# Design review: a minibinder for ribosomal protein L7ae

The target was the 50S ribosomal protein L7ae from Clostridia.

Target sequence: MAELLGLALRARKVAWGSRAVREDLRKGRAYLVIITEDASPRLRREFELLCRRSAVPLVVWGTKAELGLAMGKPPSAVAAVEDPGFARLIGQVVG

Starting binder: PSKKEEKREYWQDIITAAKIIIDFVRNNPESLASFARKGESAEEAMRRMGKKIIGLAKENIRKAEEELEKLN

Predicted structure:
């Protein structure tokens, strides 16, 4: 998982954090949303709804620390993959 | 862009990403050790996940090529 996300980030195909991911979902730029296992229940329900309305897959993976480490970013509960090819393959691997 | 051109771009992106991932897995198989299951060695995980990821990526390329042919 972390290595595939790192590849997507190097290709500039990742949105980081809840604000950026909400915007991606609104604008149709998200192809996969990753939410961490330690995200708050409220945040998880919010993104479950948003992803369902946008027909974007939602995957639960890792912790805030693991996601941050994989991306070279501060801990965050949510990220989005902005490329359909990376998103498709990541979803197939973890789904 | 037209809906036809948007579909072409989508399937082209599928191929591009799949090729990048195949190349990465072939050149960095050790990166897959983190997928190890309980009771599985790092080497076993690398072999299992390498085959899985490359297989899926190749299938995604085949599907994308089929879809692009329909748009010609």
């Amino acid at each position: 998982m972390a290595e595939l996300l790192g590849l997507a980030l190097r290709a500039r195909k990742v949105a980081w954090g809840s604000r950026a991911v909400r915007e991606d979902l609104r604008k149709g730029r998200a192809y996969l949303v990753i939410i961490t296992e330690d995200a708050s229940p409220r945040l998880r329900r919010e993104f479950e709804l948003l992803c369902r309305r946008s027909a974007v897959p939602l995957v639960v993976w890792g912790t805030k620390a693991e996601l941050g480490l994989a991306m070279g970013k501060p801990p965050s509960a949510v990220a989005a993959v902005e490329d359909p090819g990376f998103a498709r393959l990541i979803g197939q691997v973890v789904g | 862009p037209s809906k036809k051109e948007e579909k072409r771009e989508y399937w082209q992106d599928i191929i591009t990403a799949a090729k990048i991932i195949i190349d990465f897995v072939r050149n960095n198989p050790e990166s897959l050790a983190s997928f190890a299951r309980k009771g599985e060695s790092a080497e076993e995980a690398m072999r299992r996940m390498g085959k899985k990821i490359i297989g899926l990526a190749k299938e995604n390329i085949r599907k994308a090529e089929e879809e692009l042919e329909k748009l010609n």

All structures and binding effects described here were predicted by computation, and none was measured experimentally.

## Step 1: F24H

Phe24, in the binder's first helix, lay against the target's Glu3 and Leu7. With histidine there, the design scored above the start and became the running best. His24 touched the same residues, so the contacts alone did not explain the gain. A polar ring may suit a spot shared by a leucine and an acidic side chain better than a purely hydrophobic one.

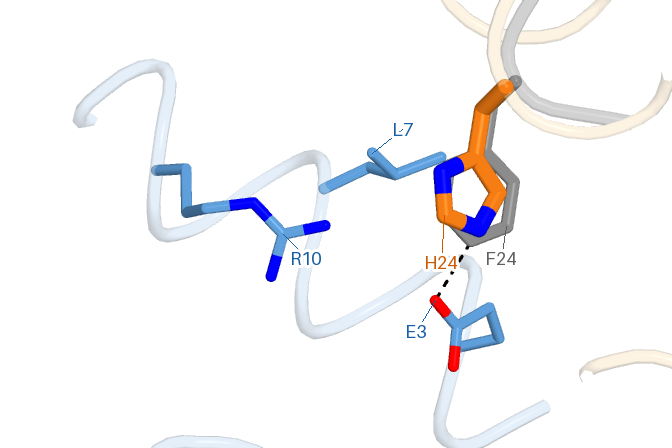
F24H beside Glu3, Leu7 and Arg10, with the old side chain gray, the new one orange and the target's residues blue. Only one of the repeated predictions is pictured each time, with dashes for its possible hydrogen bonds; some don't hold up in repeat predictions, and the text doesn't count them.

## Step 2: F35W

In the running best, Phe35 of the binder's second helix rested on the target's Val93. Computed binding went up with tryptophan, and this substitution was also carried forward. Trp35 reached Met1 as well as Val93, while binder Ala57 gained contact with the target's Leu89. The larger ring probably covered more of this hydrophobic patch.

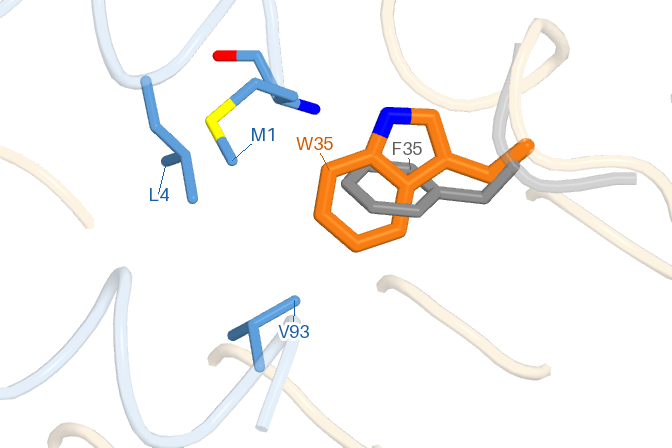
F35W with the target's Met1, Leu4 and Val93.

## Step 3: I14W

The binder's Ile14, in helix 1, packed against Pro84 and Arg88 of the target. Its replacement by tryptophan was predicted to weaken binding greatly and was not kept. Trp14 retained both partners and added Gly85, but binder Ser31 lost touch with the target's Glu3, and binder Asn60 stopped packing against Arg88. The ring may have been awkward to accommodate among its neighbors in this design, though the contacts offered no firm explanation.

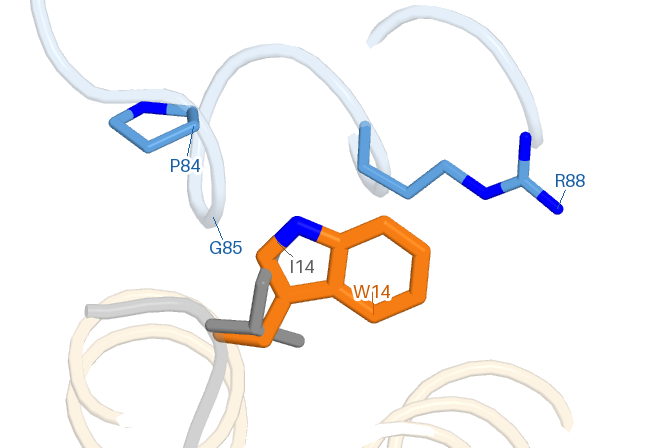
I14W with the target's Pro84, Gly85 and Arg88.

## Step 4: I14T

This substitution put a smaller, polar residue in place of binder Ile14, which lay on the target's Pro84 and Arg88. The variant scored far below the running best. Thr14 left both partners and only grazed Gly85. Binder Tyr10 gained a hydrogen bond to Arg88 but lost its contact with the target's Tyr31. Threonine was probably too short to supply the packing that isoleucine had provided.

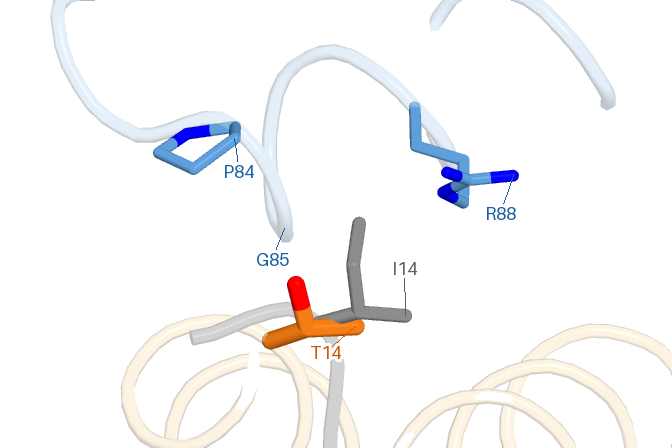
I14T with the target's Pro84, Gly85 and Arg88.

## Step 5: D13A

Asp13, in binder helix 1, touched the target's Pro84 and sat near the similarly charged Asp83. Alanine left computed binding about the same, and the running best stood. Ala13 still touched Pro84 and removed the charge conflict, but binder Tyr10 came away from the target's Tyr31. Either the repulsion cost little here or its relief was offset.

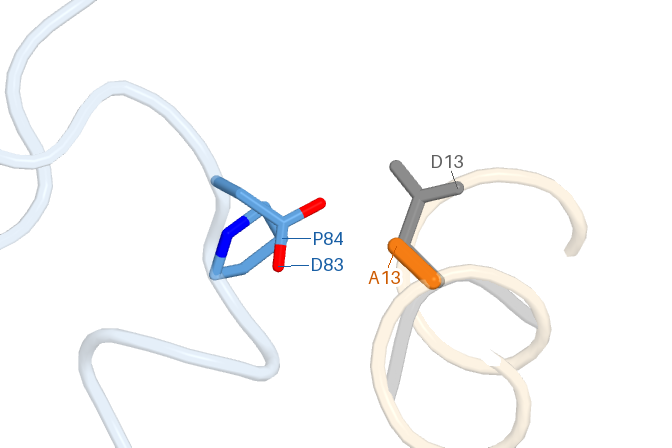
D13A with the target's Asp83 and Pro84.

## Step 6: Y10L + S31H + N60E

These substitutions spanned all three binder helices. Tyr10 had lain against the target's Tyr31 and Pro84, Ser31 had touched Glu3, and Asn60 had packed on Arg88 while hydrogen-bonding to it and to Gln92. Together they sent computed binding sharply down and were dropped. No reliable arrangement of the complex emerged. Lost aromatic packing, crowding near Glu3 or disrupted hydrogen bonds could each have contributed.

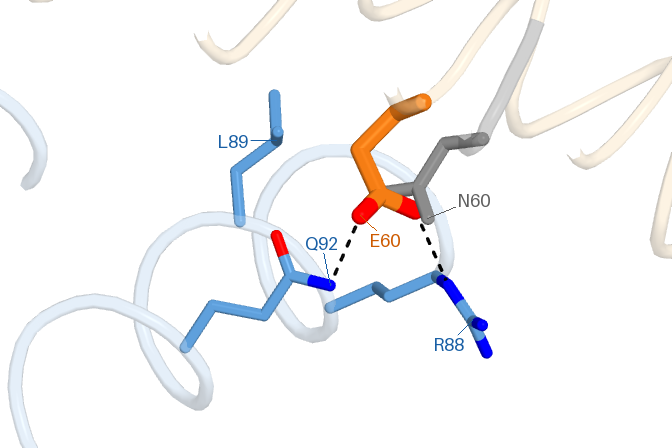
N60E with the target's Arg88, Leu89 and Gln92.

## Step 7: K52M + I53A + L56Y

In the binder's third helix, Lys52 hydrogen-bonded to the backbone of the target's Val93, Ile53 brushed Leu89 and Val93, and Leu56 rested on Gln92 and Val93. The combined variant scored well below the running best, by a large margin, and its placement on the target was uncertain. Methionine cannot donate lysine's hydrogen bond, and alanine offers less packing than isoleucine, but this step could not separate the effects.

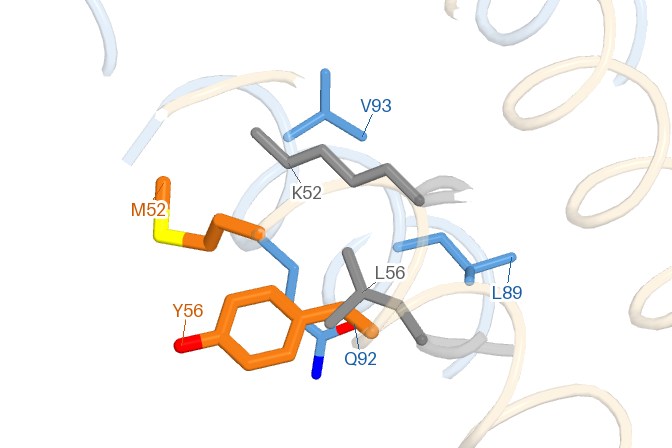
L56Y and K52M with the target's Leu89, Gln92 and Val93.

## Step 8: A57T

Ala57, also in binder helix 3, sat against the target's Leu89. Threonine was predicted to weaken binding severely, so alanine stayed. The modelled complex was too uncertain for its contacts to be read. A plausible inference was that this close contact left no room for a branched side chain.

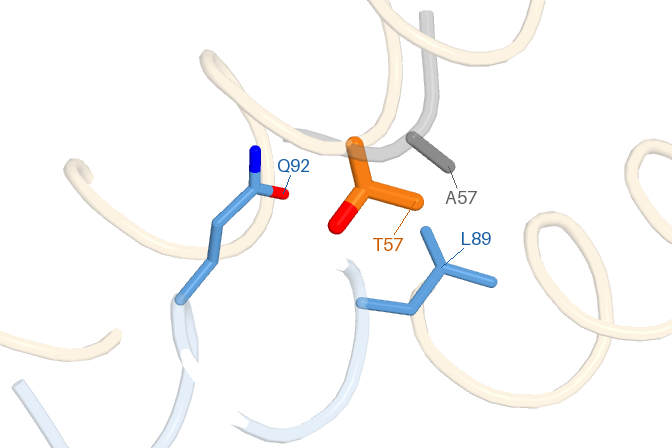
A57T with the target's Leu89 and Gln92.

## Step 9: N60Q

The binder's Asn60 formed hydrogen bonds with the target's Arg88 and Gln92 and also packed against Arg88. Computed binding fell steeply with glutamine, which was not adopted. No dependable binding geometry was found. Because glutamine carries the same amide one carbon farther out, the result suggested that side-chain length mattered here.

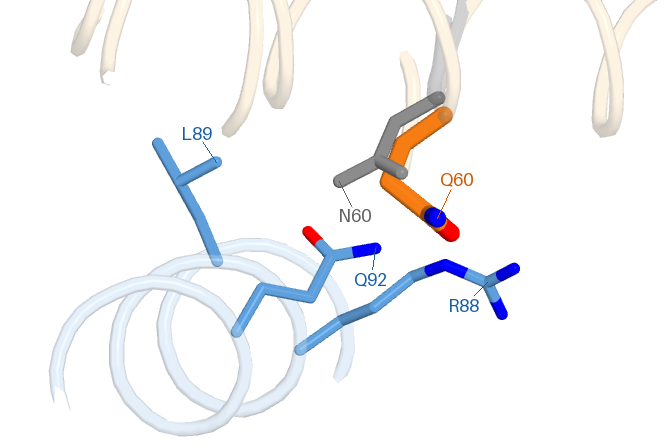
N60Q laid onto the earlier design's pose, with the target's Arg88, Leu89 and Gln92.

## Step 10: L56Y

Here only binder Leu56, which contacted the target's Gln92 and Val93, was replaced. The tyrosine variant scored about level with the running best and did not displace it. Tyr56 kept both partners. Binder Lys52 and Ile53 gained packing on Val93, while binder Tyr10 and Ala57 lost their contacts with the target's Tyr31 and Leu89, respectively. The site evidently had room for a ring, so the drop in step 7 probably involved K52M, I53A or the combination.

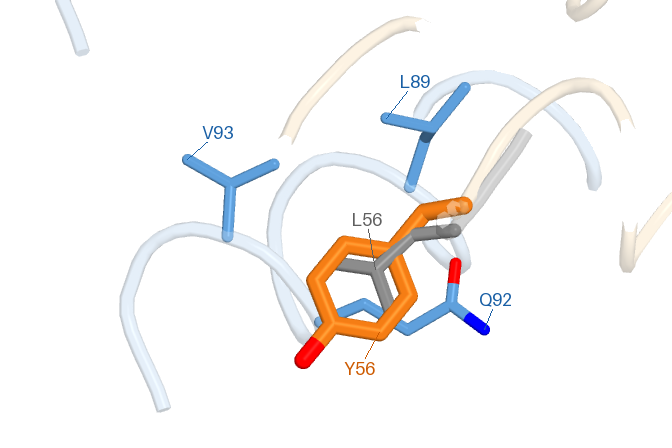
L56Y with the target's Leu89, Gln92 and Val93.

## Step 11: I14A

Binder Ile14, the partner of the target's Pro84 and Arg88, was shortened to alanine. This was predicted to weaken binding greatly, and isoleucine remained. Ala14 made only glancing contact with Gly85, and binder Asp13 came off Pro84, although binder Lys52 gained packing on Val93. As with threonine, a short side chain seemed unable to reach across to Pro84 and Arg88.

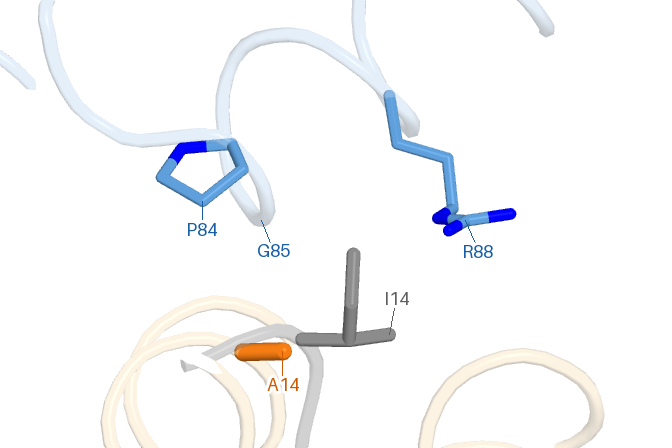
I14A with the target's Pro84, Gly85 and Arg88.

## Step 12: A57V

Valine replaced binder Ala57 at its contact with the target's Leu89. The design scored far below the running best and could not be placed on the target with confidence. Valine resembles threonine in shape but lacks the hydroxyl, so their similar outcomes pointed to bulk or branching more than polarity. Both also favor helices less than alanine does.

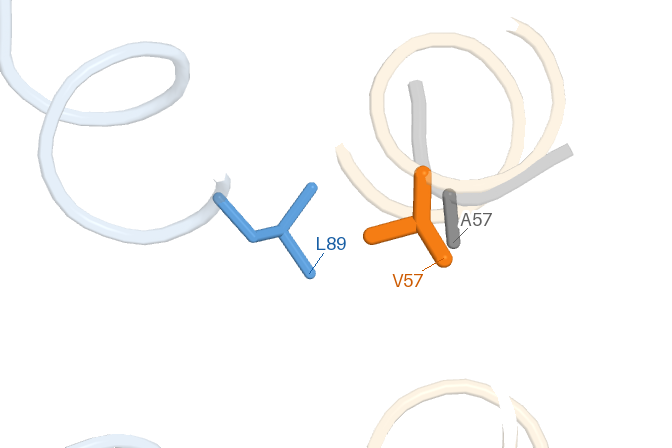
A57V laid onto the earlier design's pose, with the target's Leu89.

## Step 13: D13K + I20S + H24E

Along binder helix 1, Asp13 touched the target's Pro84 near Asp83, and Ile20 lay on Phe86. His24, as modelled in the running best, contacted Leu7 and hydrogen-bonded to Glu3. Computed binding went down heavily with all three replaced, and the set was discarded. No trustworthy complex was predicted. Serine may have uncovered Phe86, and glutamate may have repelled Glu3, while any benefit of lysine near Asp83 could not be judged.

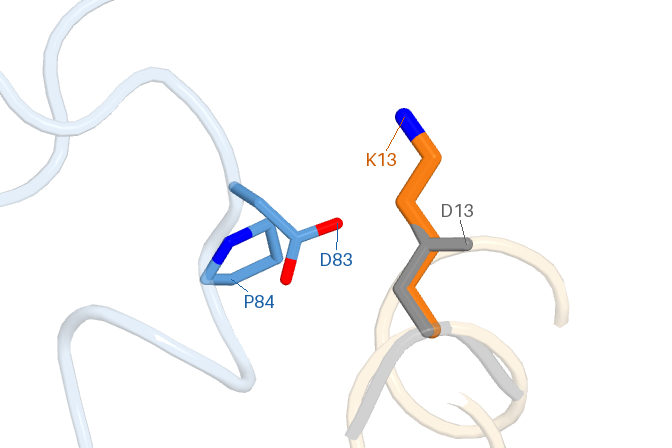
D13K with the target's Asp83 and Pro84.

## Step 14: L56N

Binder Leu56, packed against the target's Gln92 and Val93, was exchanged for asparagine. Predicted binding was much weaker, leaving the running best unchanged. The binder's position on the target was unresolved. Since leucine and tyrosine had both been tolerated, the site probably needed more nonpolar surface than a short amide could offer.

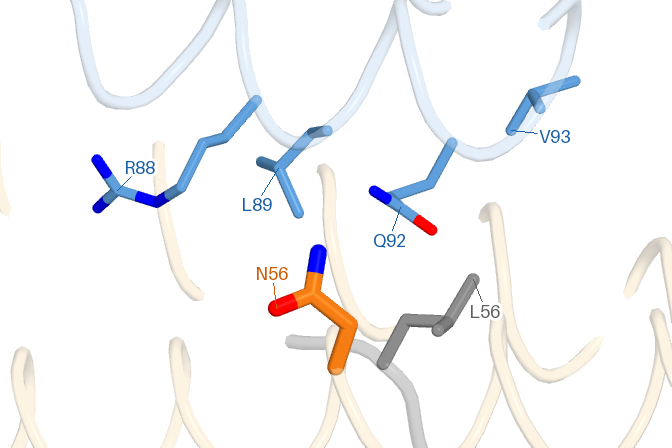
L56N with the target's Arg88, Leu89, Gln92 and Val93.

## Step 15: H24Y + W35F + K63E

The binder's His24 engaged the target's Glu3 and Leu7, Trp35 covered Met1 and Val93, and Lys63 in helix 3 only skimmed Arg88. This combination scored below the running best and was set aside. Tyr24 kept Leu7 but lacked the hydrogen bond to Glu3, and Phe35 no longer reached Met1. Glu63 formed a salt bridge with Arg88, while binder Asn60 lost its hold on that arginine and binder Tyr10 left the target's Tyr31. The new charge pair apparently did not offset the losses, though no single substitution could be blamed.

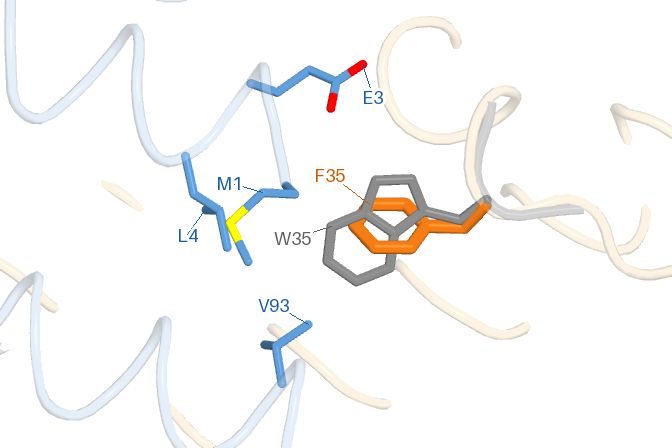
W35F with the target's Met1, Glu3, Leu4 and Val93.

## Step 16: K63F

Binder Lys63, in faint contact with the target's Arg88, became phenylalanine. Computed binding was essentially unchanged, and lysine was retained. Phe63 likewise only grazed Arg88. Elsewhere, binder Trp35 gained a hydrogen bond to the target's Glu3 as binder Ser31 lost contact with it. Position 63 seemed too peripheral for a ring to add useful packing.

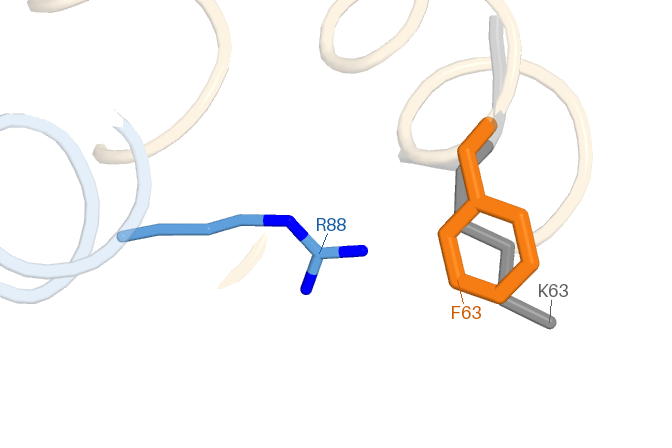
K63F with the target's Arg88.

## Step 17: E6R + D13A + I14W

In binder helix 1, Glu6 had no steady contact with the target, Asp13 touched Pro84 close to Asp83, and Ile14 lay on Pro84 and Arg88. The three substitutions together were predicted to strengthen binding, and the variant became the running best.

Arg6 also made no lasting contact, Ala13 kept Pro84, and Trp14 spanned Pro84, Gly85 and Arg88. Binder Ile53 gained packing on Val93, while binder Asn60 lost both its packing and its hydrogen bond with Arg88. Alone, D13A had made little difference and I14W had scored far lower, so the effects appeared to depend on one another or on E6R, which was never tried separately. Less negative charge on this helix may have helped tryptophan settle near the target's Asp83, but the contacts did not establish that.

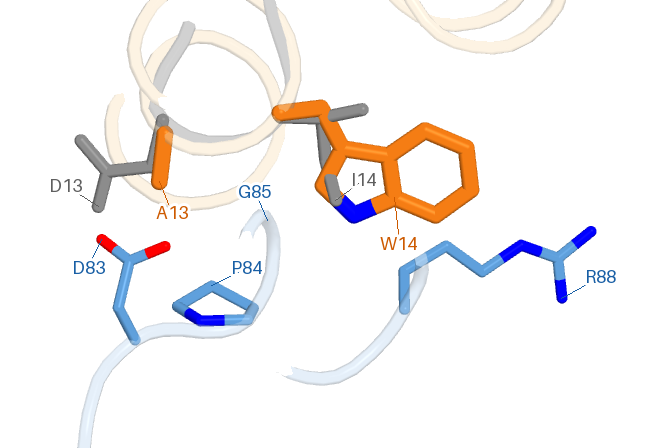
I14W and D13A with the target's Asp83, Pro84, Gly85 and Arg88.

## Step 18: A17V

Ala17, in binder helix 1, nestled against the target's Gly85 and Phe86. With valine, the design scored far below the running best, so alanine stayed. The prediction gave no reliable placement. Glycine lets a partner helix approach closely, and valine's extra methyl groups probably obstructed that approach.

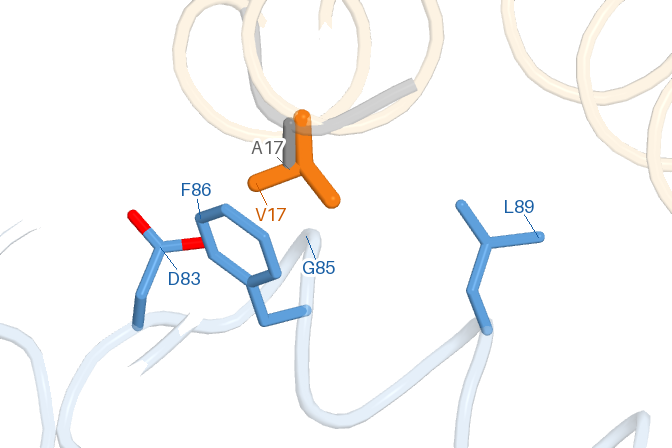
A17V laid onto the earlier design's pose, with the target's Asp83, Gly85, Phe86 and Leu89.

## The resulting design

The overall best came from step 17 and carried E6R + D13A + I14W + F24H + F35W. It scored far above the start, with a confidently predicted interface.

Final binder: PSKKERKREYWQAWITAAKIIIDHVRNNPESLASWARKGESAEEAMRRMGKKIIGLAKENIRKAEEELEKLN

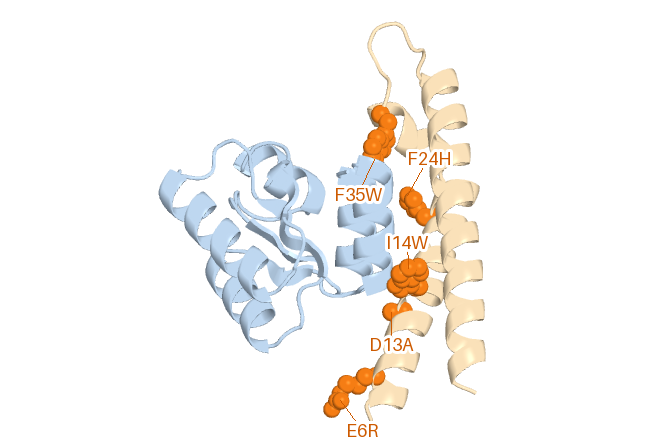
The whole final complex, with the target pale blue, the binder pale orange and the side chains that differ from the start as orange spheres.

## What the predictions favor against this target

The predictions favored hydrophobic coverage of the target's helix from Pro84 to Val94 and of its neighboring N-terminus. Binder Ile20 and Ile21 covered Phe86, with Ile21 also reaching Leu4 and Leu89, and binder Tyr10 lay on the target's Tyr31 and Pro84. None of these was varied alone. Tryptophan was preferred to phenylalanine at binder position 35, finally touching Met1, Val93 and Val94 and hydrogen-bonding to Glu3. Position 56 accepted leucine or tyrosine against Gln92, but not asparagine.

Size mattered in both directions. Alanine was favored at binder positions 17 and 57, facing Gly85 and Phe86, and Leu89, respectively. Position 14 needed enough length to reach Pro84 and Arg88, with tryptophan favored only alongside E6R + D13A.

Among the binder's polar residues, histidine was preferred to phenylalanine at position 24 beside Leu7, and asparagine to glutamine at position 60 beside Gln92. The final model also had hydrogen bonds from binder Lys52 to the Val93 backbone and from binder Ser34 to Glu3.

The predictions argued against branched residues at the two tight alanine sites, short residues at position 14, and counting on an added salt bridge or peripheral ring to make up for lost packing.